Interviewer: The target is the S23 ribosomal protein from Bacteroidota, with this sequence: MVEKTKFKFEKLRIWQDAMNLGEQINLIADDFPKKEAYNLSSQICRAADSVALNISEGSIVQSKPEFRKFLGYSVRSLAEVVTCLYKASNRAYISDKEFEKLYDCCFKLMNMIIAFRNKI

The starting minibinder is: GDAELEAWVYAFLKEMMEKGAGDPDDPDFVEQVVSIVKFLFPDASEERIREIYERAKRELRALQ

The predicted pose of the binder on its target:
């Protein structure tokens, strides 16, 4: 049995929440019209997955300025997710309830990442 | 030591509350802050971090 939580970032809630966001975005994007498969679906999924990827990559570098840089990349990826959520909403691919839930999730996560970056 | 940890937690919680980025009584928010503080101060126990968090929360509320 492989021991979990050997990497420090695994216990970091911003990383765990970013992983969950990626999964939630993947699920809703799977229901977008097929014409979006290589457009909005691809764009939002890549952006959402990049949030966690940048947190983890930044956490393993032994340089606070470099860590802050990768956390900046995560913030930018979240902005892209929010923009894509607005596009999905405008095209009626997601309900108002789905939009509000994911929008709030992105907002809380973005502020937590920014605050973390500012304190390291 | 503890003074640095306490100052960090106070400043972090103050900023998050001012931005409306979390409810200090929400268990999920508490766990997010604890995880960040534990990441930055790995030698501090979670029990000590939670104690410091609750004190910072009380102090910030006493100012309002």
């Amino acid at each position: 049995m492989v021991e979990k939580t050997k990497f420090k970032f695994e216990k970091l809630r911003i990383w765990q929440d970013a992983m969950n966001l990626g999964e939630q975005i993947n699920l809703i994007a799977d229901d977008f019209p097929k014409k979006e498969a290589y457009n909005l679906s691809s764009q939002i999924c890549r952006a959402a997955d990049s949030v966690a990827l940048n947190i983890s990559e930044g956490s393993i570098v032994q340089s606070k300025p470099e860590f802050r840089k990768f956390l900046g990349y995560s913030v930018r990826s979240l902005a892209e997710v929010v923009t894509c959520l607005y596009k999905a909403s405008n095209r009626a691919y997601i309900s108002d309830k789905e939009f509000e839930k994911l929008y709030d999730c992105c907002f809380k996560l973005m502020n937590m990442i920014i605050a973390f970056r500012n304190k390291i | 030591g503890d003074a640095e940890l306490e100052a960090w937690v106070y400043a972090f919680l103050k900023e998050m509350m001012e931005k409306g980025a979390g409810d200090p009584d929400d268990p999920d928010f508490v766990e997010q802050v604890v995880s960040i503080v534990k990441f930055l101060f790995p030698d501090a126990s979670e029990e000590r971090i939670r104690e410091i968090y609750e004190r910072a929360k009380r102090e910030l509320r006493a100012l309002q």

Designer: Every structure and outcome here comes from a computed prediction, and none is measured in an experiment.

Interviewer: What does the binder swap S35D do?

Designer: S35, on helix 2, rests against target R13 and hydrogen-bonds to its backbone. Computed binding goes down with aspartate. No reliable pose emerges, but aspartate may be unable to replace the hydroxyl as a hydrogen-bond donor.

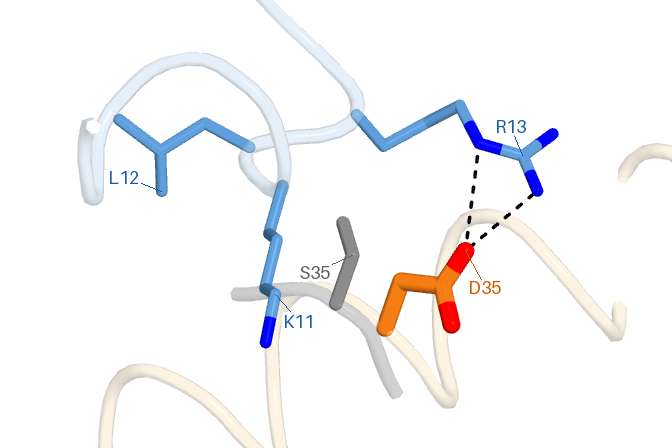
Binder swap S35D, with the old side chain gray, the new one orange, and target K11, L12 and R13 blue. Here and below, any dashes link polar atoms that lie close in one sampled model; the description keeps to bonds found in a majority of the models.

Interviewer: And S35E, at the same contact with target R13?

Designer: Again computed binding goes down, and the placement is uncertain. A longer acid apparently cannot replace serine either, despite the nearby arginine.

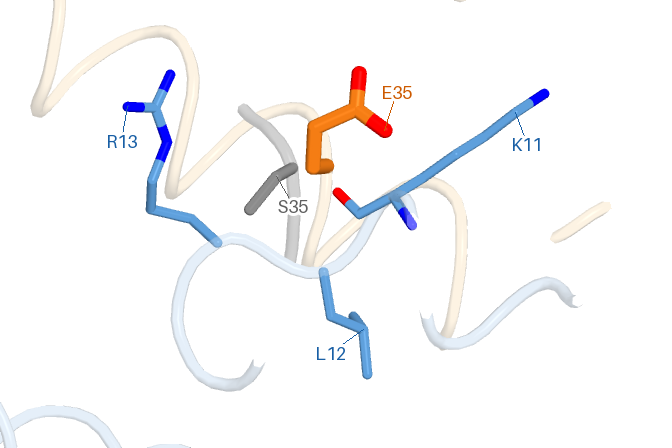
S35E beside target K11, L12 and R13.

Interviewer: What about Q32W together with S35L?

Designer: Binder Q32 touches target R13 and M112 and hydrogen-bonds to D17, while S35 holds the R13 backbone. Computed binding goes down. The design has no dependable pose; losing polar contacts may matter, but the swaps cannot be judged separately.

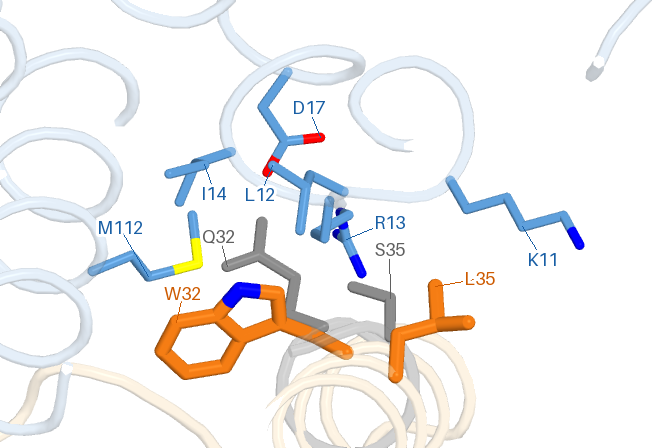
Q32W and S35L near target R13, I14, D17 and M112.

Interviewer: How does E15Y with A21Q fare?

Designer: E15, on binder helix 1, forms a salt bridge with target K119, and A21, in the binder's loop, touches target N111. The pair sends computed binding down and leaves the geometry unresolved. Removing the charge pair is one possible cause.

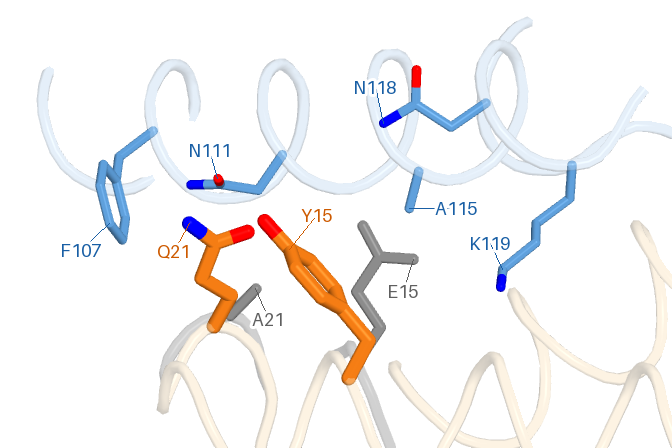
E15Y and A21Q overlaid on the parent's pose, near target N111, A115 and K119.

Interviewer: And E31T?

Designer: E31, on helix 2, only grazes target R13. Computed binding goes down, without a trustworthy pose. So faint a contact explains little, though threonine generally suits helices less well. The starting design remains the parent, the one new swaps are made on.

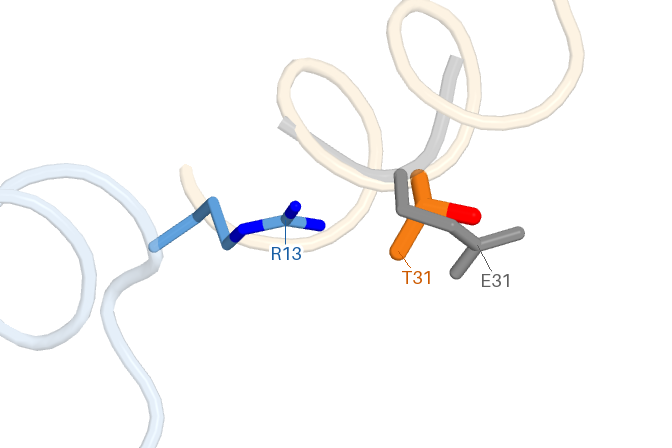
E31T beside target R13.

Interviewer: What happens with A11S?

Designer: A11, on helix 1, just brushes target K119. Computed binding goes up, and this design becomes the parent. Serine hydrogen-bonds to K119, probably helping by adding a polar partner with little extra bulk.

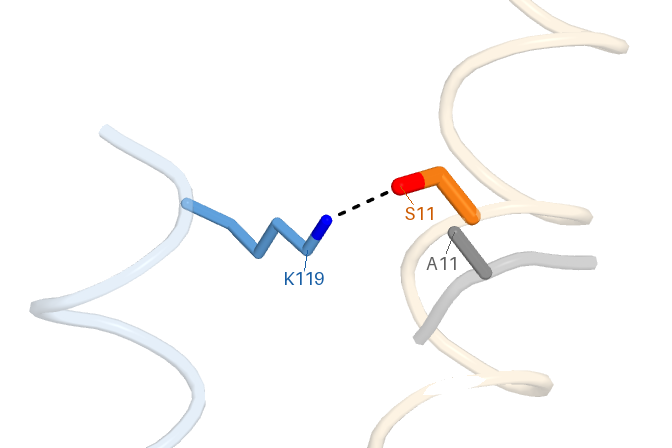
A11S beside target K119.

Interviewer: What does S35Q do on that parent?

Designer: It replaces the serine bonded to the backbone of target R13. Computed binding goes down sharply, with no clear pose. Since a neutral amide fails as well as both acids, serine's small size and hydroxyl geometry probably matter.

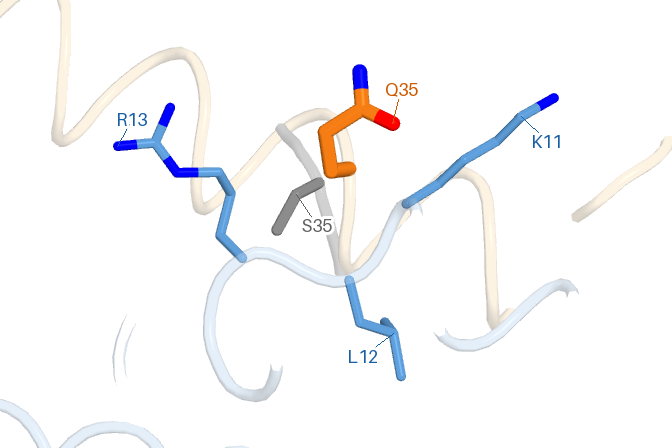
S35Q with target K11, L12 and R13.

Interviewer: And M16L combined with G20K?

Designer: M16, on helix 1, touches target A115, while the binder's loop residue G20 has no consistent contact. Computed binding goes up, so both swaps carry forward. L16 meets target M112 and A115, K20 skims target F107, and binder F12 gains contact with target F116. Better hydrophobic packing is plausible, but neither swap can take the credit alone.

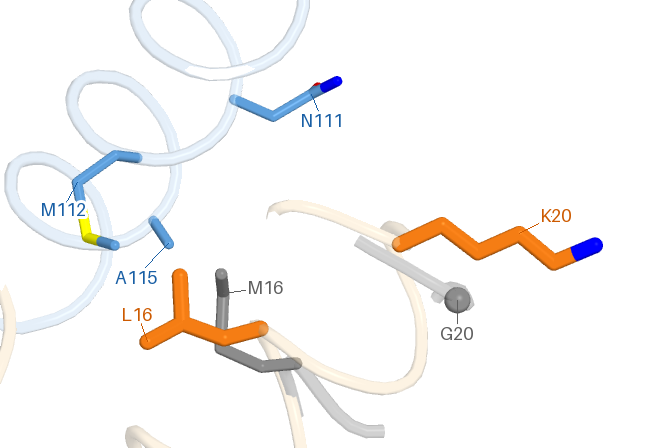
M16L and G20K with target N111, M112 and A115.

Interviewer: What about A21L with D28N?

Designer: A21 touches target N111, and D28, on helix 2, makes a salt bridge with target R13. Here computed binding goes down. Leucine still touches N111, but asparagine hardly reaches R13, and binder L16 loses target A115. The missing charge or the shifted packing could be responsible.

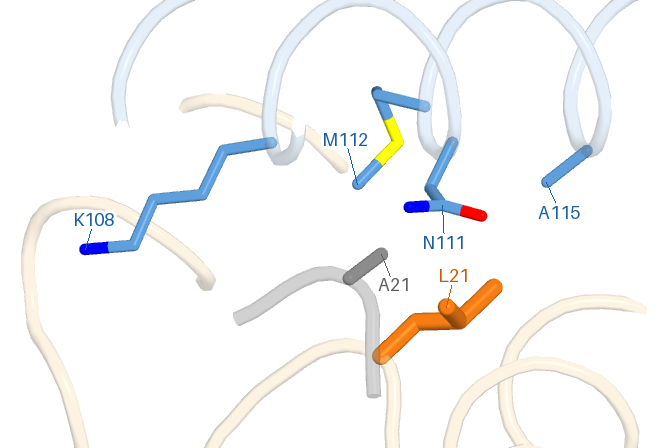
A21L among target K108, N111, M112 and A115.

Interviewer: How does F39M compare with the parent?

Designer: F39, on helix 2, lies against target K8, L12, S59 and F67. Computed binding goes up by a large margin, making this the new parent. Methionine keeps only L12 and F67. Elsewhere, binder K19 gains a backbone hydrogen bond to target N111 and contact with I114, and binder A21 reaches target M112. A flexible side chain may let the whole binder settle more closely.

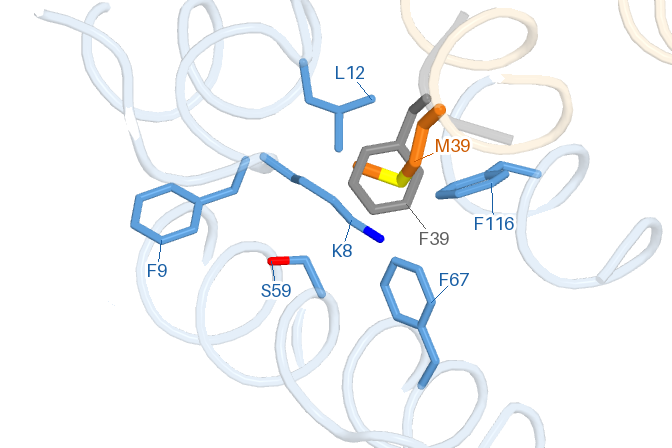
F39M among target K8, L12, S59 and F67.

Interviewer: And F12W?

Designer: F12, on helix 1, nestles against target A115, F116 and K119. With tryptophan, computed binding goes far down. The binder cannot be placed reliably, perhaps because the larger ring crowds this patch.

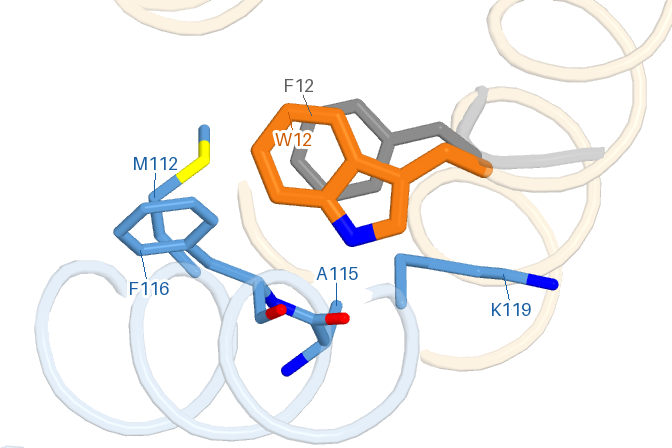
F12W overlaid on the parent's pose, with target M112, A115, F116 and K119.

Interviewer: What does K19S change?

Designer: K19, on helix 1, lies along target N111 and I114, with that backbone hydrogen bond to N111. Computed binding goes down. Serine scarcely meets N111, binder E15 loses its salt bridge to target K119, and binder A21 loses target M112. Lysine's long carbon chain probably supplies useful packing.

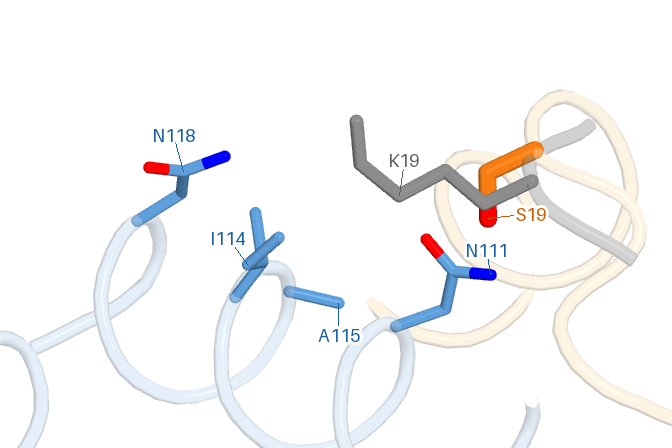
K19S near target N111, I114, A115 and N118.

Interviewer: What about L40Y?

Designer: L40, on helix 2, touches target I120. Computed binding goes down steeply. Tyrosine reaches both F116 and I120 on the target, but binder E15 loses its salt bridge, and binder D28 and Q32 lose packing against target R13 and I14, respectively. The ring seems to gain a local contact at the expense of the overall fit.

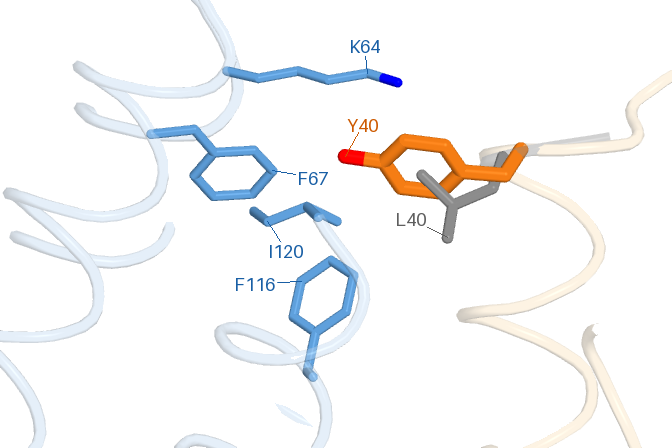
L40Y near target K64, F67, F116 and I120.

Interviewer: And Q32R?

Designer: In this parent, Q32 contacts target R13, I14 and M112 and hydrogen-bonds to D17. Arginine takes computed binding far down, with no settled pose. It could in principle pair with D17, but its length and its positive charge beside R13 may outweigh that.

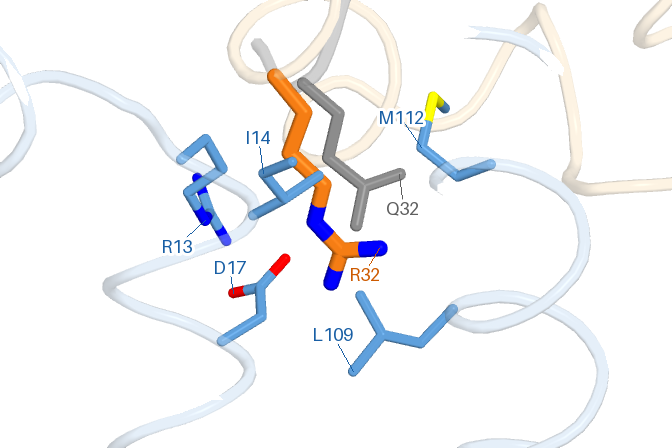
Q32R overlaid on the parent's pose, with target R13, I14, D17 and M112.

Interviewer: How does the design with S11W and D28E do?

Designer: S11 hydrogen-bonds to target K119, and D28 packs and pairs with target R13. Computed binding goes down a long way, and the arrangement is uncertain. Both polar contacts may be disrupted, though this design alone cannot divide the blame.

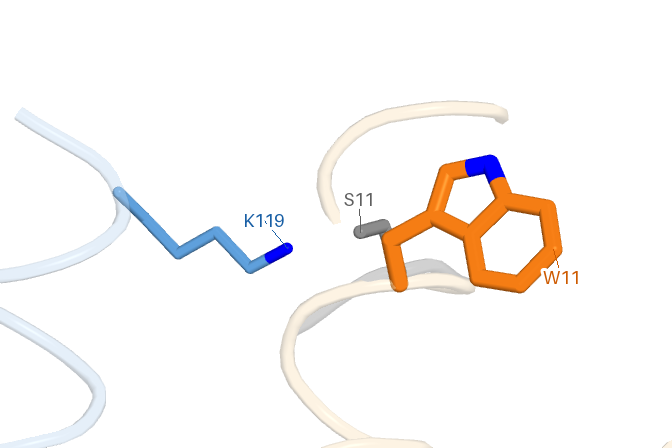
S11W overlaid on the parent's pose, beside target K119.

Interviewer: What happens with L16R?

Designer: L16 sits against target M112 and A115. Computed binding goes down heavily. There is no credible pose to inspect, but burying a charge against those nonpolar side chains is likely to be costly.

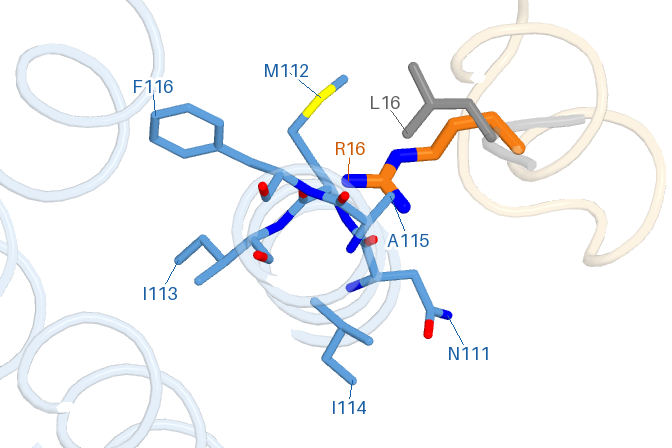
L16R overlaid on the parent's pose, near target M112, A115 and F116.

Interviewer: And K19G?

Designer: This removes the side chain lying along target N111 and I114. Computed binding goes down. Glycine holds no lasting contact, binder E15 loses its salt bridge, and binder A21 and I36 lose target M112 and I14, respectively. As with serine, the losses suggest that lysine steadies contacts beyond its own.

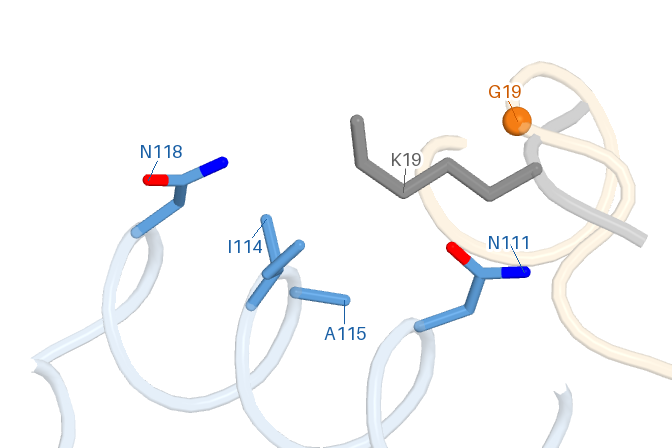
K19G near target N111, I114, A115 and N118.

Interviewer: What does D28E do by itself?

Designer: D28 rests against target R13 in a salt bridge. With glutamate, computed binding goes down. The new side chain only brushes R13 despite having the same charge, so geometry appears to matter. The drop is smaller than with S11W included, suggesting that tryptophan adds its own penalty.

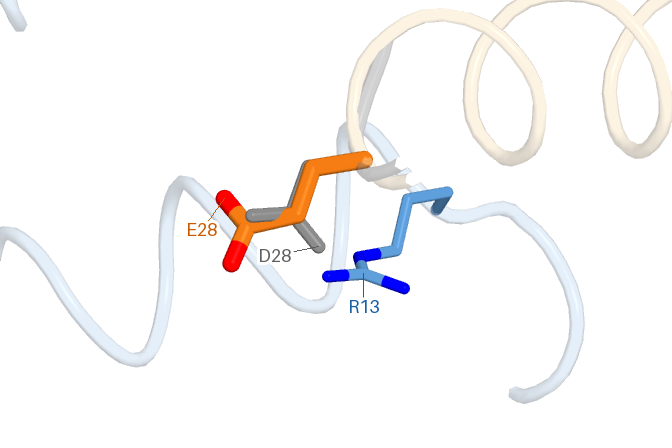
D28E beside target R13.

Interviewer: What about K19A with M39F?

Designer: K19 contacts target N111 and I114, and M39 contacts target L12 and F67. Computed binding goes down sharply. Alanine keeps only packing against N111, while phenylalanine touches target K8, L12, F67 and F116. Binder A21, D28 and Q32 lose packing against target M112, R13 and I14, respectively. Both swaps may contribute, given the earlier results at these positions.

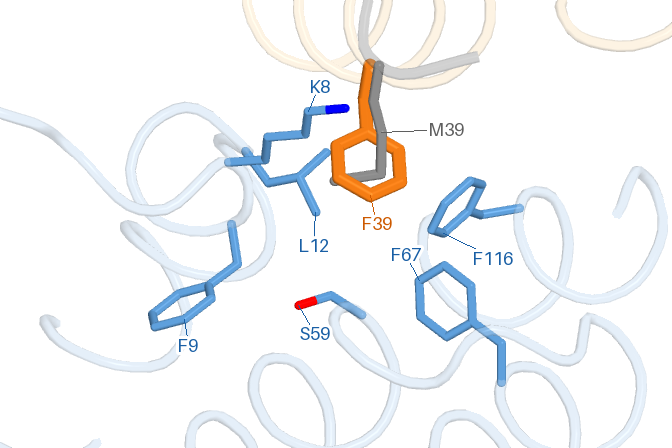
M39F among target K8, L12, F67 and F116.

Interviewer: Which design ranks highest overall?

Designer: The one carrying A11S, M16L, G20K and F39M. Its computed binding is far above the starting design's, and its interface is predicted with confidence. Its sequence is: GDAELEAWVYSFLKELMEKKAGDPDDPDFVEQVVSIVKMLFPDASEERIREIYERAKRELRALQ

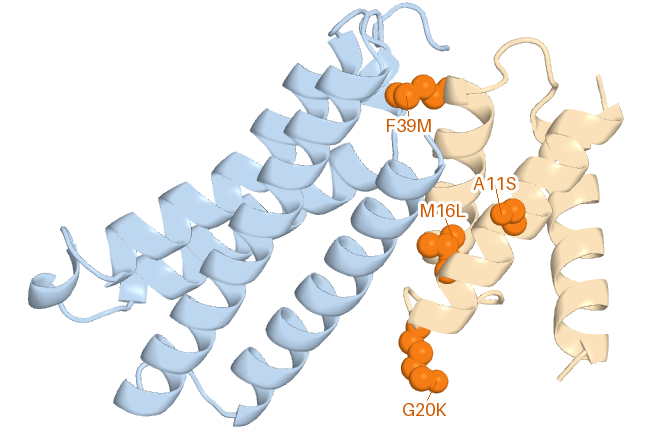
The whole final complex, with the target pale blue, the binder pale orange, and side chains that differ from the start as orange spheres.

Interviewer: What does this target want from a binder?

Designer: The predictions favor a hydrophobic center with closely fitted side chains. Binder F12, L16, F29 and I36 cover the target's M112, A115 and F116 patch. Beside it, flexible methionine at binder position 39 suits target L12 and F67, and leucine at 40 suits target I120.

Around that center, they favor polar partners of matching length. On helix 2, D28 pairs with target R13, Q32 bonds to target D17, and little S35 bonds to the R13 backbone. On helix 1, W8, S11 and E15 engage target K119, while the long K19 lies along target N111 and I114. Binder W8, F29 and I36 are never swapped, so their roles rest on modelled contacts alone.

The predictions disfavor bigger rings at binder position 12, aromatics at 39 or 40, arginine at 16 or 32, very short residues at 19, threonine at 31, and longer side chains at 28 or 35. Extra contacts at one position count for little in computed binding when the rest of the interface loosens.